# Mutating a minibinder against a Psittacicella nuclease

A valine on a loop of the putative pre-16S rRNA nuclease from Psittacicella offers a binder both a nonpolar side chain to cover and a backbone to hydrogen-bond. A 69-residue minibinder meets this loop and the surrounding surface with its second and third helices. All structures and outcomes here are computed, and none comes from an experiment.

Target: MAYYLGVDYGTGATGIAIGQDVTYTAQPLTGIPMSKGKVDHASFDKLVKEWQPAAIVVGLPRNQDNTFTHVSPKVYNFAKWVHKIFSIPVYFMDERNTTTSAKELIFAKYQYKGLQKHKVDAVSAALILQAYFDGEEYQTFDPQVSLEELE

Starting binder: MTEDERKALELVEASGMTADEFREYARRRNREMLRRVRENGLGLARVKAEANHLIQLAQAVEILEERAQ

The two are predicted to dock like this:
Amino acid sequence: MAYYLGVDYGTGATGIAIGQDVTYTAQPLTGIPMSKGKVDHASFDKLVKEWQPAAIVVGLPRNQDNTFTHVSPKVYNFAKWVHKIFSIPVYFMDERNTTTSAKELIFAKYQYKGLQKHKVDAVSAALILQAYFDGEEYQTFDPQVSLEELE
Amino acid sequence: MTEDERKALELVEASGMTADEFREYARRRNREMLRRVRENGLGLARVKAEANHLIQLAQAVEILEERAQ
């Protein structure tokens, strides 16, 4: 059984999901605090040591015109850090088709029901990882490919 | 043996399900959980309990596949 971490790299918090390649099911796991637009490295290191994931699957945000958002460079730098420190593959999922509509629906229900934001972020991470398991297209992080070249 | 591994063994012993039946059941439960979260905004505690159960189902598949070797 190989584990996978799903990551929804947020602006205030990062959502984490867990899944595995036996049943190809993805579930919300937790949220991780962020400081100055970066995940808390100690918290993420603890998750990697606990689960020993075979890969990290992270959402790479894009505007409707296919350009990157202000968050996209932070996601790319996160992938670079993960690859350098843990030698784990990182896969980018396009959030526009699978997670954007779901996030909007969850966010509306979050505001209506008073649910905590970190629960929404962990659920969004599960939707990202489930899209990967369902065979949706992804890009592999390559340290020789710049963010501009991914556009 | 973890708690999830113990519960997985209990599922195998009690159910008579095949590995493929456990896979299909796990996928069906996961789709239903994600649908409910999208529609109802379920609490994280219930989602975590379902996540633990889905891990137990995956471990049940591994038990059965190891026995078939």

Every mutation is in the binder. Each mutant is built from and compared with the incumbent, the best design so far, and its mutations carry forward only if it takes that place.

## 1. R27Y

Binder Arg27, in helix 2, hydrogen-bonds to the backbone of target Thr23. What happens with tyrosine there?

Result: The mutant underperforms in silico. It has no reliable pose, but a rigid ring may be unable to reproduce the flexible arginine's bond.

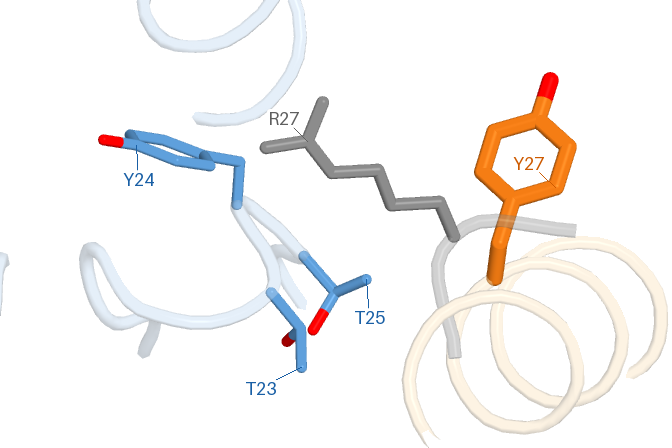
R27Y beside target Thr23, Tyr24 and Thr25, with the old side chain gray, the new one orange and target residues blue. Here and below, any dashes link polar atoms that lie close in one sampled model; the text goes by what most predictions agree on, which may be fewer bonds.

## 2. L34G and Q59Y

Binder Leu34, in helix 2, rests against target Leu127 and Gln130, while Gln59 in helix 3 grazes target Met1 and Tyr3. How do glycine and tyrosine fare?

Result: Predicted affinity is lower, and the binder's placement is uncertain. Glycine removes packing and tends to loosen helices, a plausible cause, though the tyrosine could also contribute.

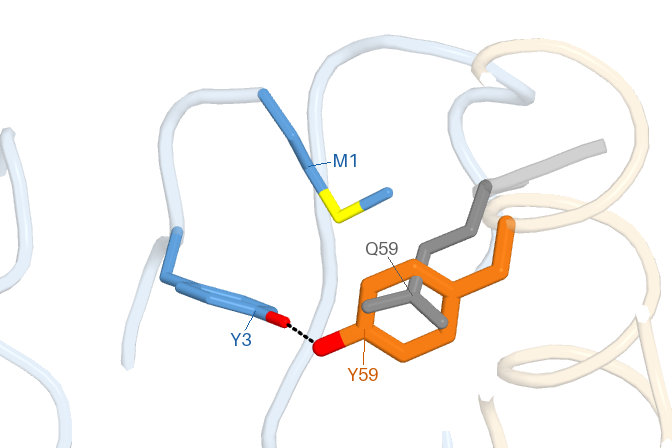
Q59Y near target Met1 and Tyr3.

## 3. R23L

Binder Arg23, in helix 2, hydrogen-bonds to the backbone of target Val22. What does leucine do in its place?

Result: This mutant is predicted to bind far worse. No dependable pose emerges, but leucine's side chain cannot donate a hydrogen bond, which probably matters here.

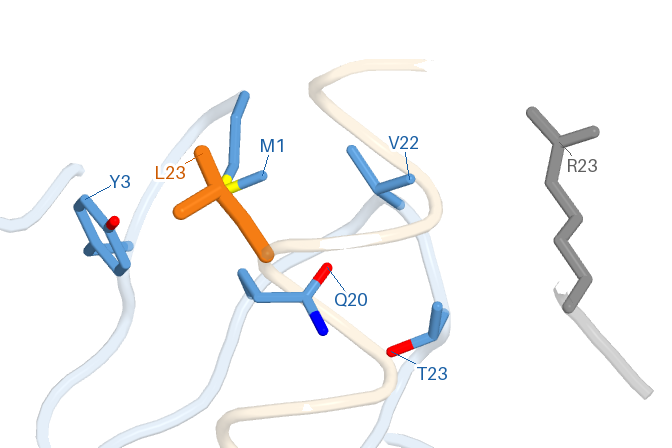
R23L, laid onto the earlier design's pose, near target Gln20, Val22 and Thr23.

## 4. N40Q and L54K

Asn40, in a binder loop, brushes target Lys109, and Leu54 in helix 3 lies against target Gln27. What follows from glutamine and lysine?

Result: The pair is computed to be unfavorable, with no clear docking arrangement. Partly burying a charge at position 54 may be costly, but neither mutation is tested alone.

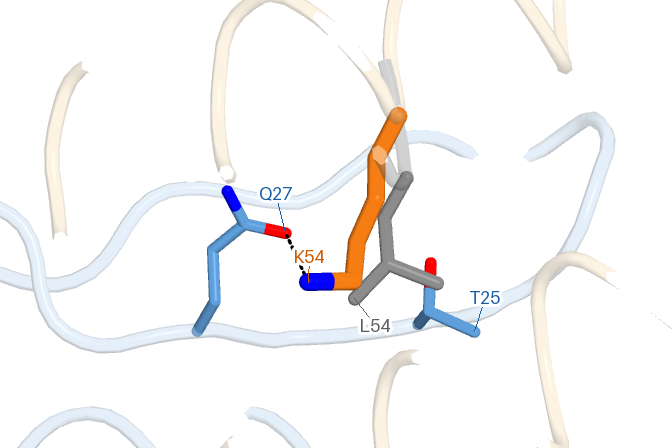
L54K beside target Thr25 and Gln27.

## 5. M33L

Binder Met33, in helix 2, lightly contacts target Ala26, Gln27 and Pro28. How does leucine compare?

Result: Predicted affinity is essentially unchanged, so the incumbent stays. Leucine skims target Gln27 and Pro28, apparently trading one marginal nonpolar contact for another.

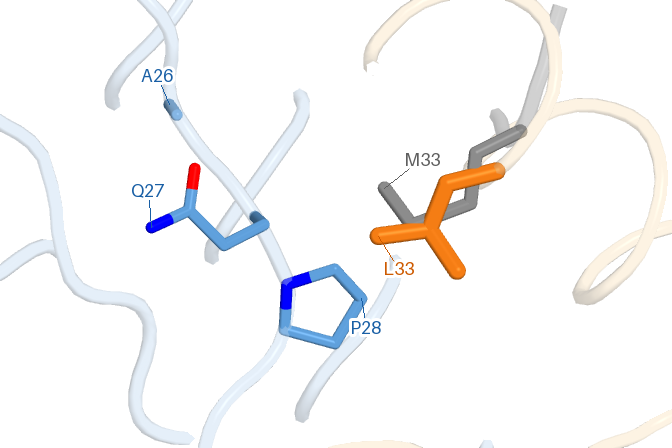
M33L beside target Ala26, Gln27 and Pro28.

## 6. V37L and L42M

Binder Val37, in helix 2, sits against target Val123, while binder loop residue Leu42 makes no lasting target contact. What do leucine and methionine bring?

Result: The mutant outperforms the incumbent in silico and replaces it. Binder Leu37 spans target Pro28 and Val123, and binder Arg38 gains packing against target Ala102. Since binder Met42 still lacks a steady contact, leucine's longer reach is the likelier cause, though it is not isolated.

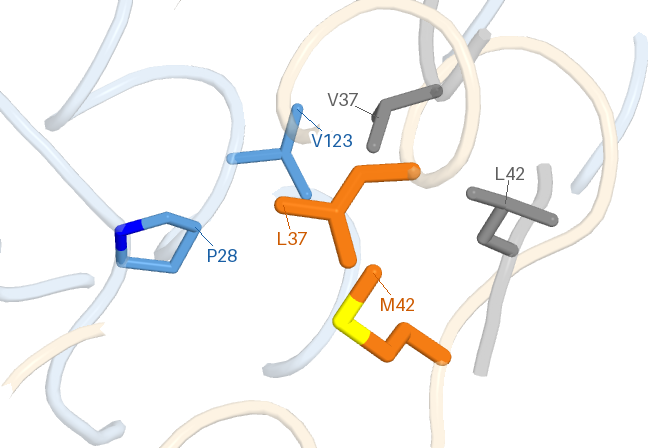
V37L and L42M with target Pro28 and Val123.

## 7. R23L

In the new incumbent, Arg23 still bonds to the backbone of target Val22. How does leucine fare in this background?

Result: Predicted affinity is again far lower, and the pose is unresolved. The repeat suggests that added packing elsewhere cannot replace this polar anchor.

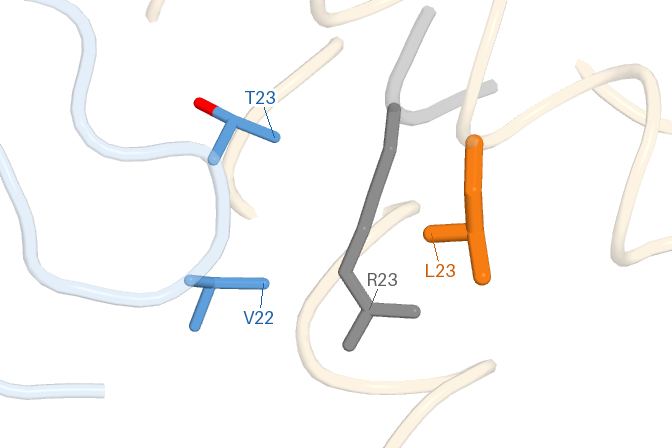
R23L, laid onto the earlier design's pose, beside target Val22 and Thr23.

## 8. Q59A and V61E

In binder helix 3, Gln59 now leans on target Met1, and Val61 on target Val22. What is the effect of alanine and glutamate?

Result: The mutant is expected to be a much weaker binder and cannot be placed with confidence. A carboxylate probably suits the target's nonpolar valine poorly, although trimming binder Gln59 may add to the loss.

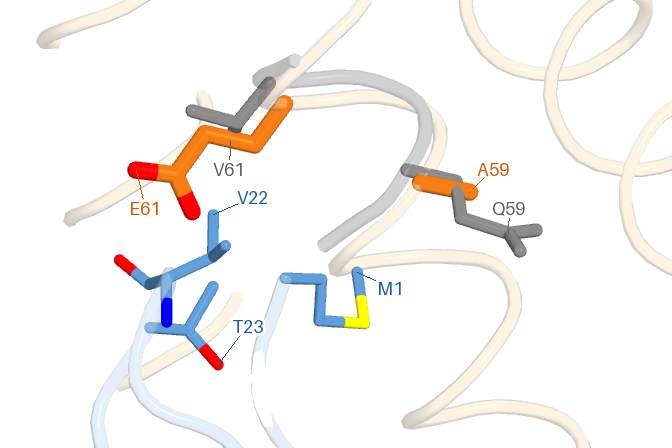
V61E and Q59A, laid onto the earlier design's pose, near target Met1, Val22 and Thr23.

## 9. R27A

Binder Arg27 now bonds to the backbones of target Thr23 and Tyr24 and forms a salt bridge with target Asp134. What does alanine change?

Result: The mutation is computed to be unfavorable. Alanine only grazes target Thr25, and binder Arg38 loses its packing against target Ala102. As with tyrosine, the likely cost is arginine's long polar reach.

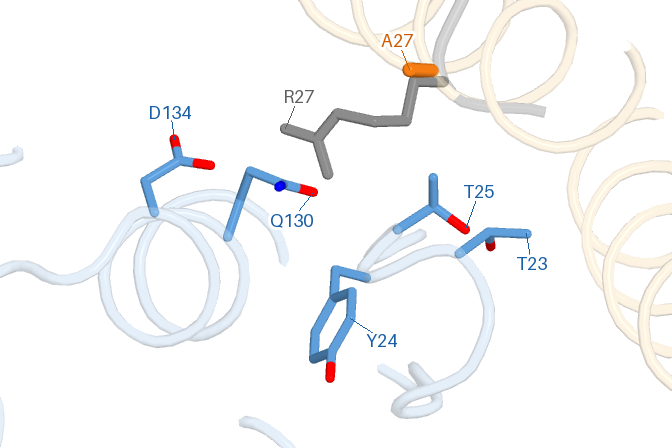
R27A with target Thr23, Tyr24, Thr25 and Asp134.

## 10. A51S

Binder Ala51, in helix 3, nestles against target Gln27. What comes of adding a hydroxyl?

Result: Predicted affinity is higher, and the mutant becomes the incumbent. Binder Ser51 keeps the packing and bonds to target Gln27 through its own backbone, while binder Arg23 gains contact with target Thr23. A small polar residue may settle more comfortably beside the glutamine's amide.

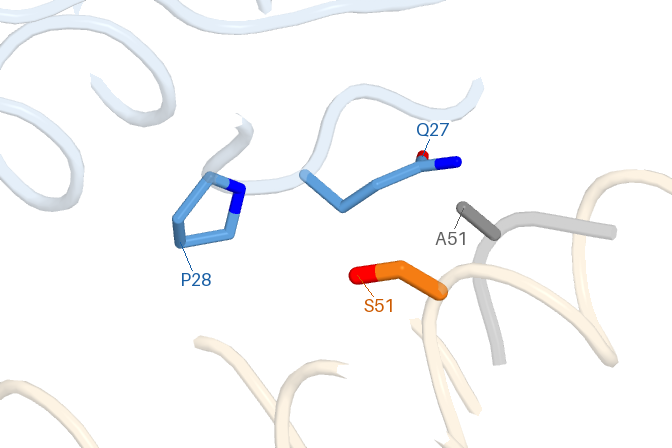
A51S beside target Gln27 and Pro28.

## 11. N40G

The backbone of binder loop residue Asn40 now hydrogen-bonds to target Lys113. How does glycine do here?

Result: The mutant is predicted to bind better and is carried forward. Glycine only brushes target Tyr110, Lys113 and Leu115. However, the backbone of binder Leu37 gains a bond to target Tyr110, and that of binder Glu39 switches from target Lys109 to Lys113. Glycine's conformational freedom may let the end of helix 2 seat better.

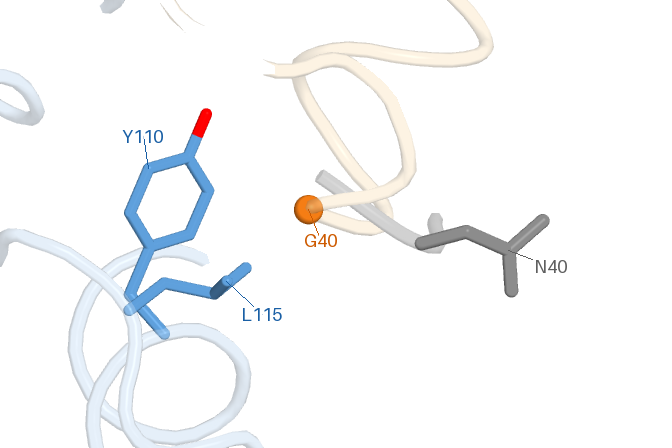
N40G near target Tyr110 and Leu115, with the old binder laid onto the new pose.

## 12. L37M and S51A

Binder Leu37 contacts target Pro28 and Val123, with a backbone bond to target Tyr110. Binder Ser51 both touches and bonds to target Gln27. What happens with methionine and alanine?

Result: The mutant underperforms by a wide margin in silico. Both positions keep their packing but lose their backbone bonds, and the bond to target Lys113 passes from binder Glu39 to Gly40. Undoing the serine probably explains part of the drop, and methionine may fit less snugly than leucine.

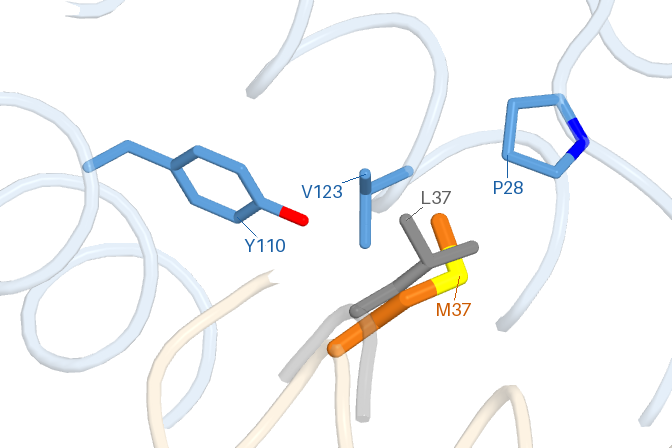
L37M with target Pro28, Tyr110 and Val123.

## 13. R23K and L54D

Binder Arg23 bonds to the backbone of target Val22, and binder Leu54 covers target Gln27. How do lysine and aspartate compare?

Result: Predicted affinity is far lower. The aspartate keeps its packing and adds bonds to target Gln20 and Thr25, but the lysine scarcely reaches target Val22 and Thr23. Binder Asn30 loses its bond to target Gln130, and target Lys113 again switches to binder Gly40. Positive charge alone may be insufficient at position 23, though desolvating the aspartate could also be costly.

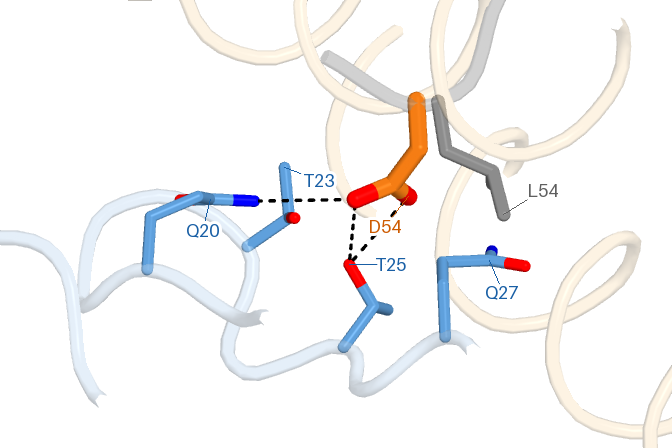
L54D among target Gln20, Thr23, Thr25 and Gln27.

## 14. L44Y and L54A

In binder helix 3, Leu44 lies against target Lys119, and Leu54 against target Gln27. What do tyrosine and alanine do?

Result: The mutant is expected to be a stronger binder and takes over as incumbent. Both contacts persist, and binder Asn30 gains a hydrogen bond to target Gln27. Alanine may give that glutamine room, and an aromatic ring can suit a lysine, but their shares cannot be separated.

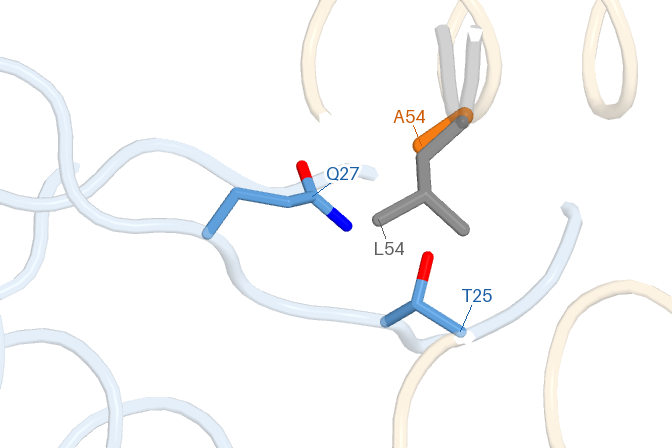
L54A beside target Thr25 and Gln27.

## 15. A26D and L37K

In binder helix 2, Ala26 touches target Thr23, while Leu37 spans target Pro28 and Val123 and bonds to target Tyr110. What follows from aspartate and lysine?

Result: The pair is computed to be strongly unfavorable, leaving no trustworthy pose. Lysine probably brings an unpaired charge to a nonpolar patch, and aspartate may crowd the target loop.

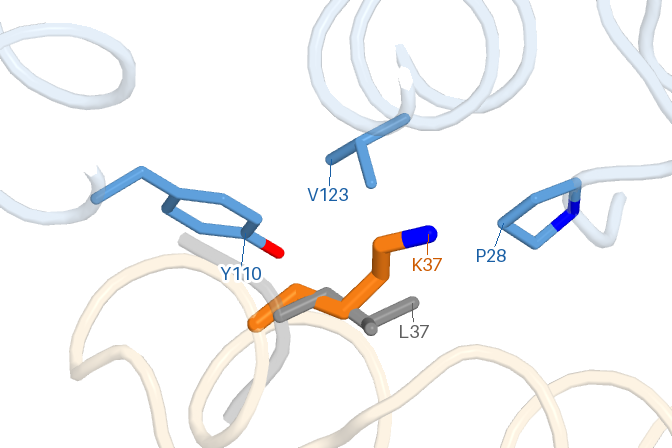
L37K, laid onto the earlier design's pose, near target Pro28, Tyr110 and Val123.

## 16. A26L and R38Y

In binder helix 2, Ala26 meets target Thr23, and Arg38 lies along target Ile106 and Leu127. How do leucine and tyrosine fare?

Result: The mutant is predicted to bind far worse. Leucine still touches target Thr23, while tyrosine shifts to target Ala102. Despite new contacts with target Val22 and Tyr110, binder Arg27 loses its bond to target Thr23, and binder Met33 and Leu37 lose their packing against target Gln27 and Pro28, respectively. Either bulky replacement may be displacing helix 2.

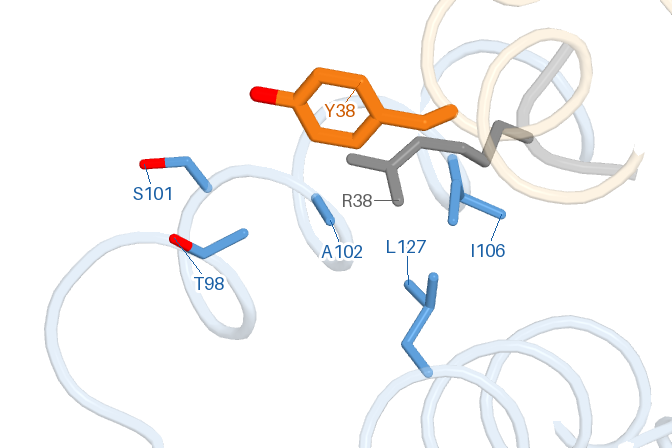
R38Y with target Ala102, Ile106 and Leu127.

## What this target wants

The best design is mutant 14, which carries V37L, N40G, L42M, L44Y, A51S and L54A. It has a confidently modelled interface and is predicted to bind far better than the start.

Final binder: MTEDERKALELVEASGMTADEFREYARRRNREMLRRLREGGMGYARVKAESNHAIQLAQAVEILEERAQ

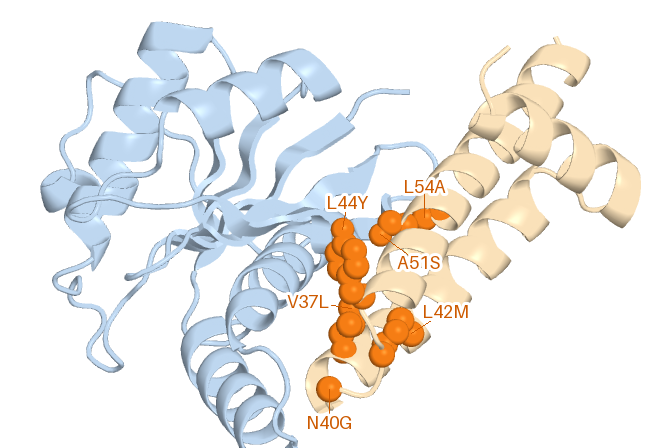
The final complex, with the target pale blue, the binder pale orange and side chains that differ from the start as orange spheres.

At the target's Val22 and Thr23 loop, the predictions favor arginines at binder positions 23 and 27 to bond the backbone. Paired mutations also suggest keeping a small Ala26 and a nonpolar Val61 in the binder.

Further along helix 2, they favor leucines at positions 34 and 37 to cover target Leu127, Pro28 and Val123, followed by glycine at loop position 40. Around target Gln27, the preferred binder has a small, polar Ser51 and a hydrogen-bonding Asn30, although the latter is never varied. Binder Ala54 and Tyr44 are supported only as a pair.

The predictions argue against replacing either anchoring arginine and, less directly, against new charges at packing positions 26, 37, 54 and 61, glycine at 34, or bulky replacements at 26 and 38 together.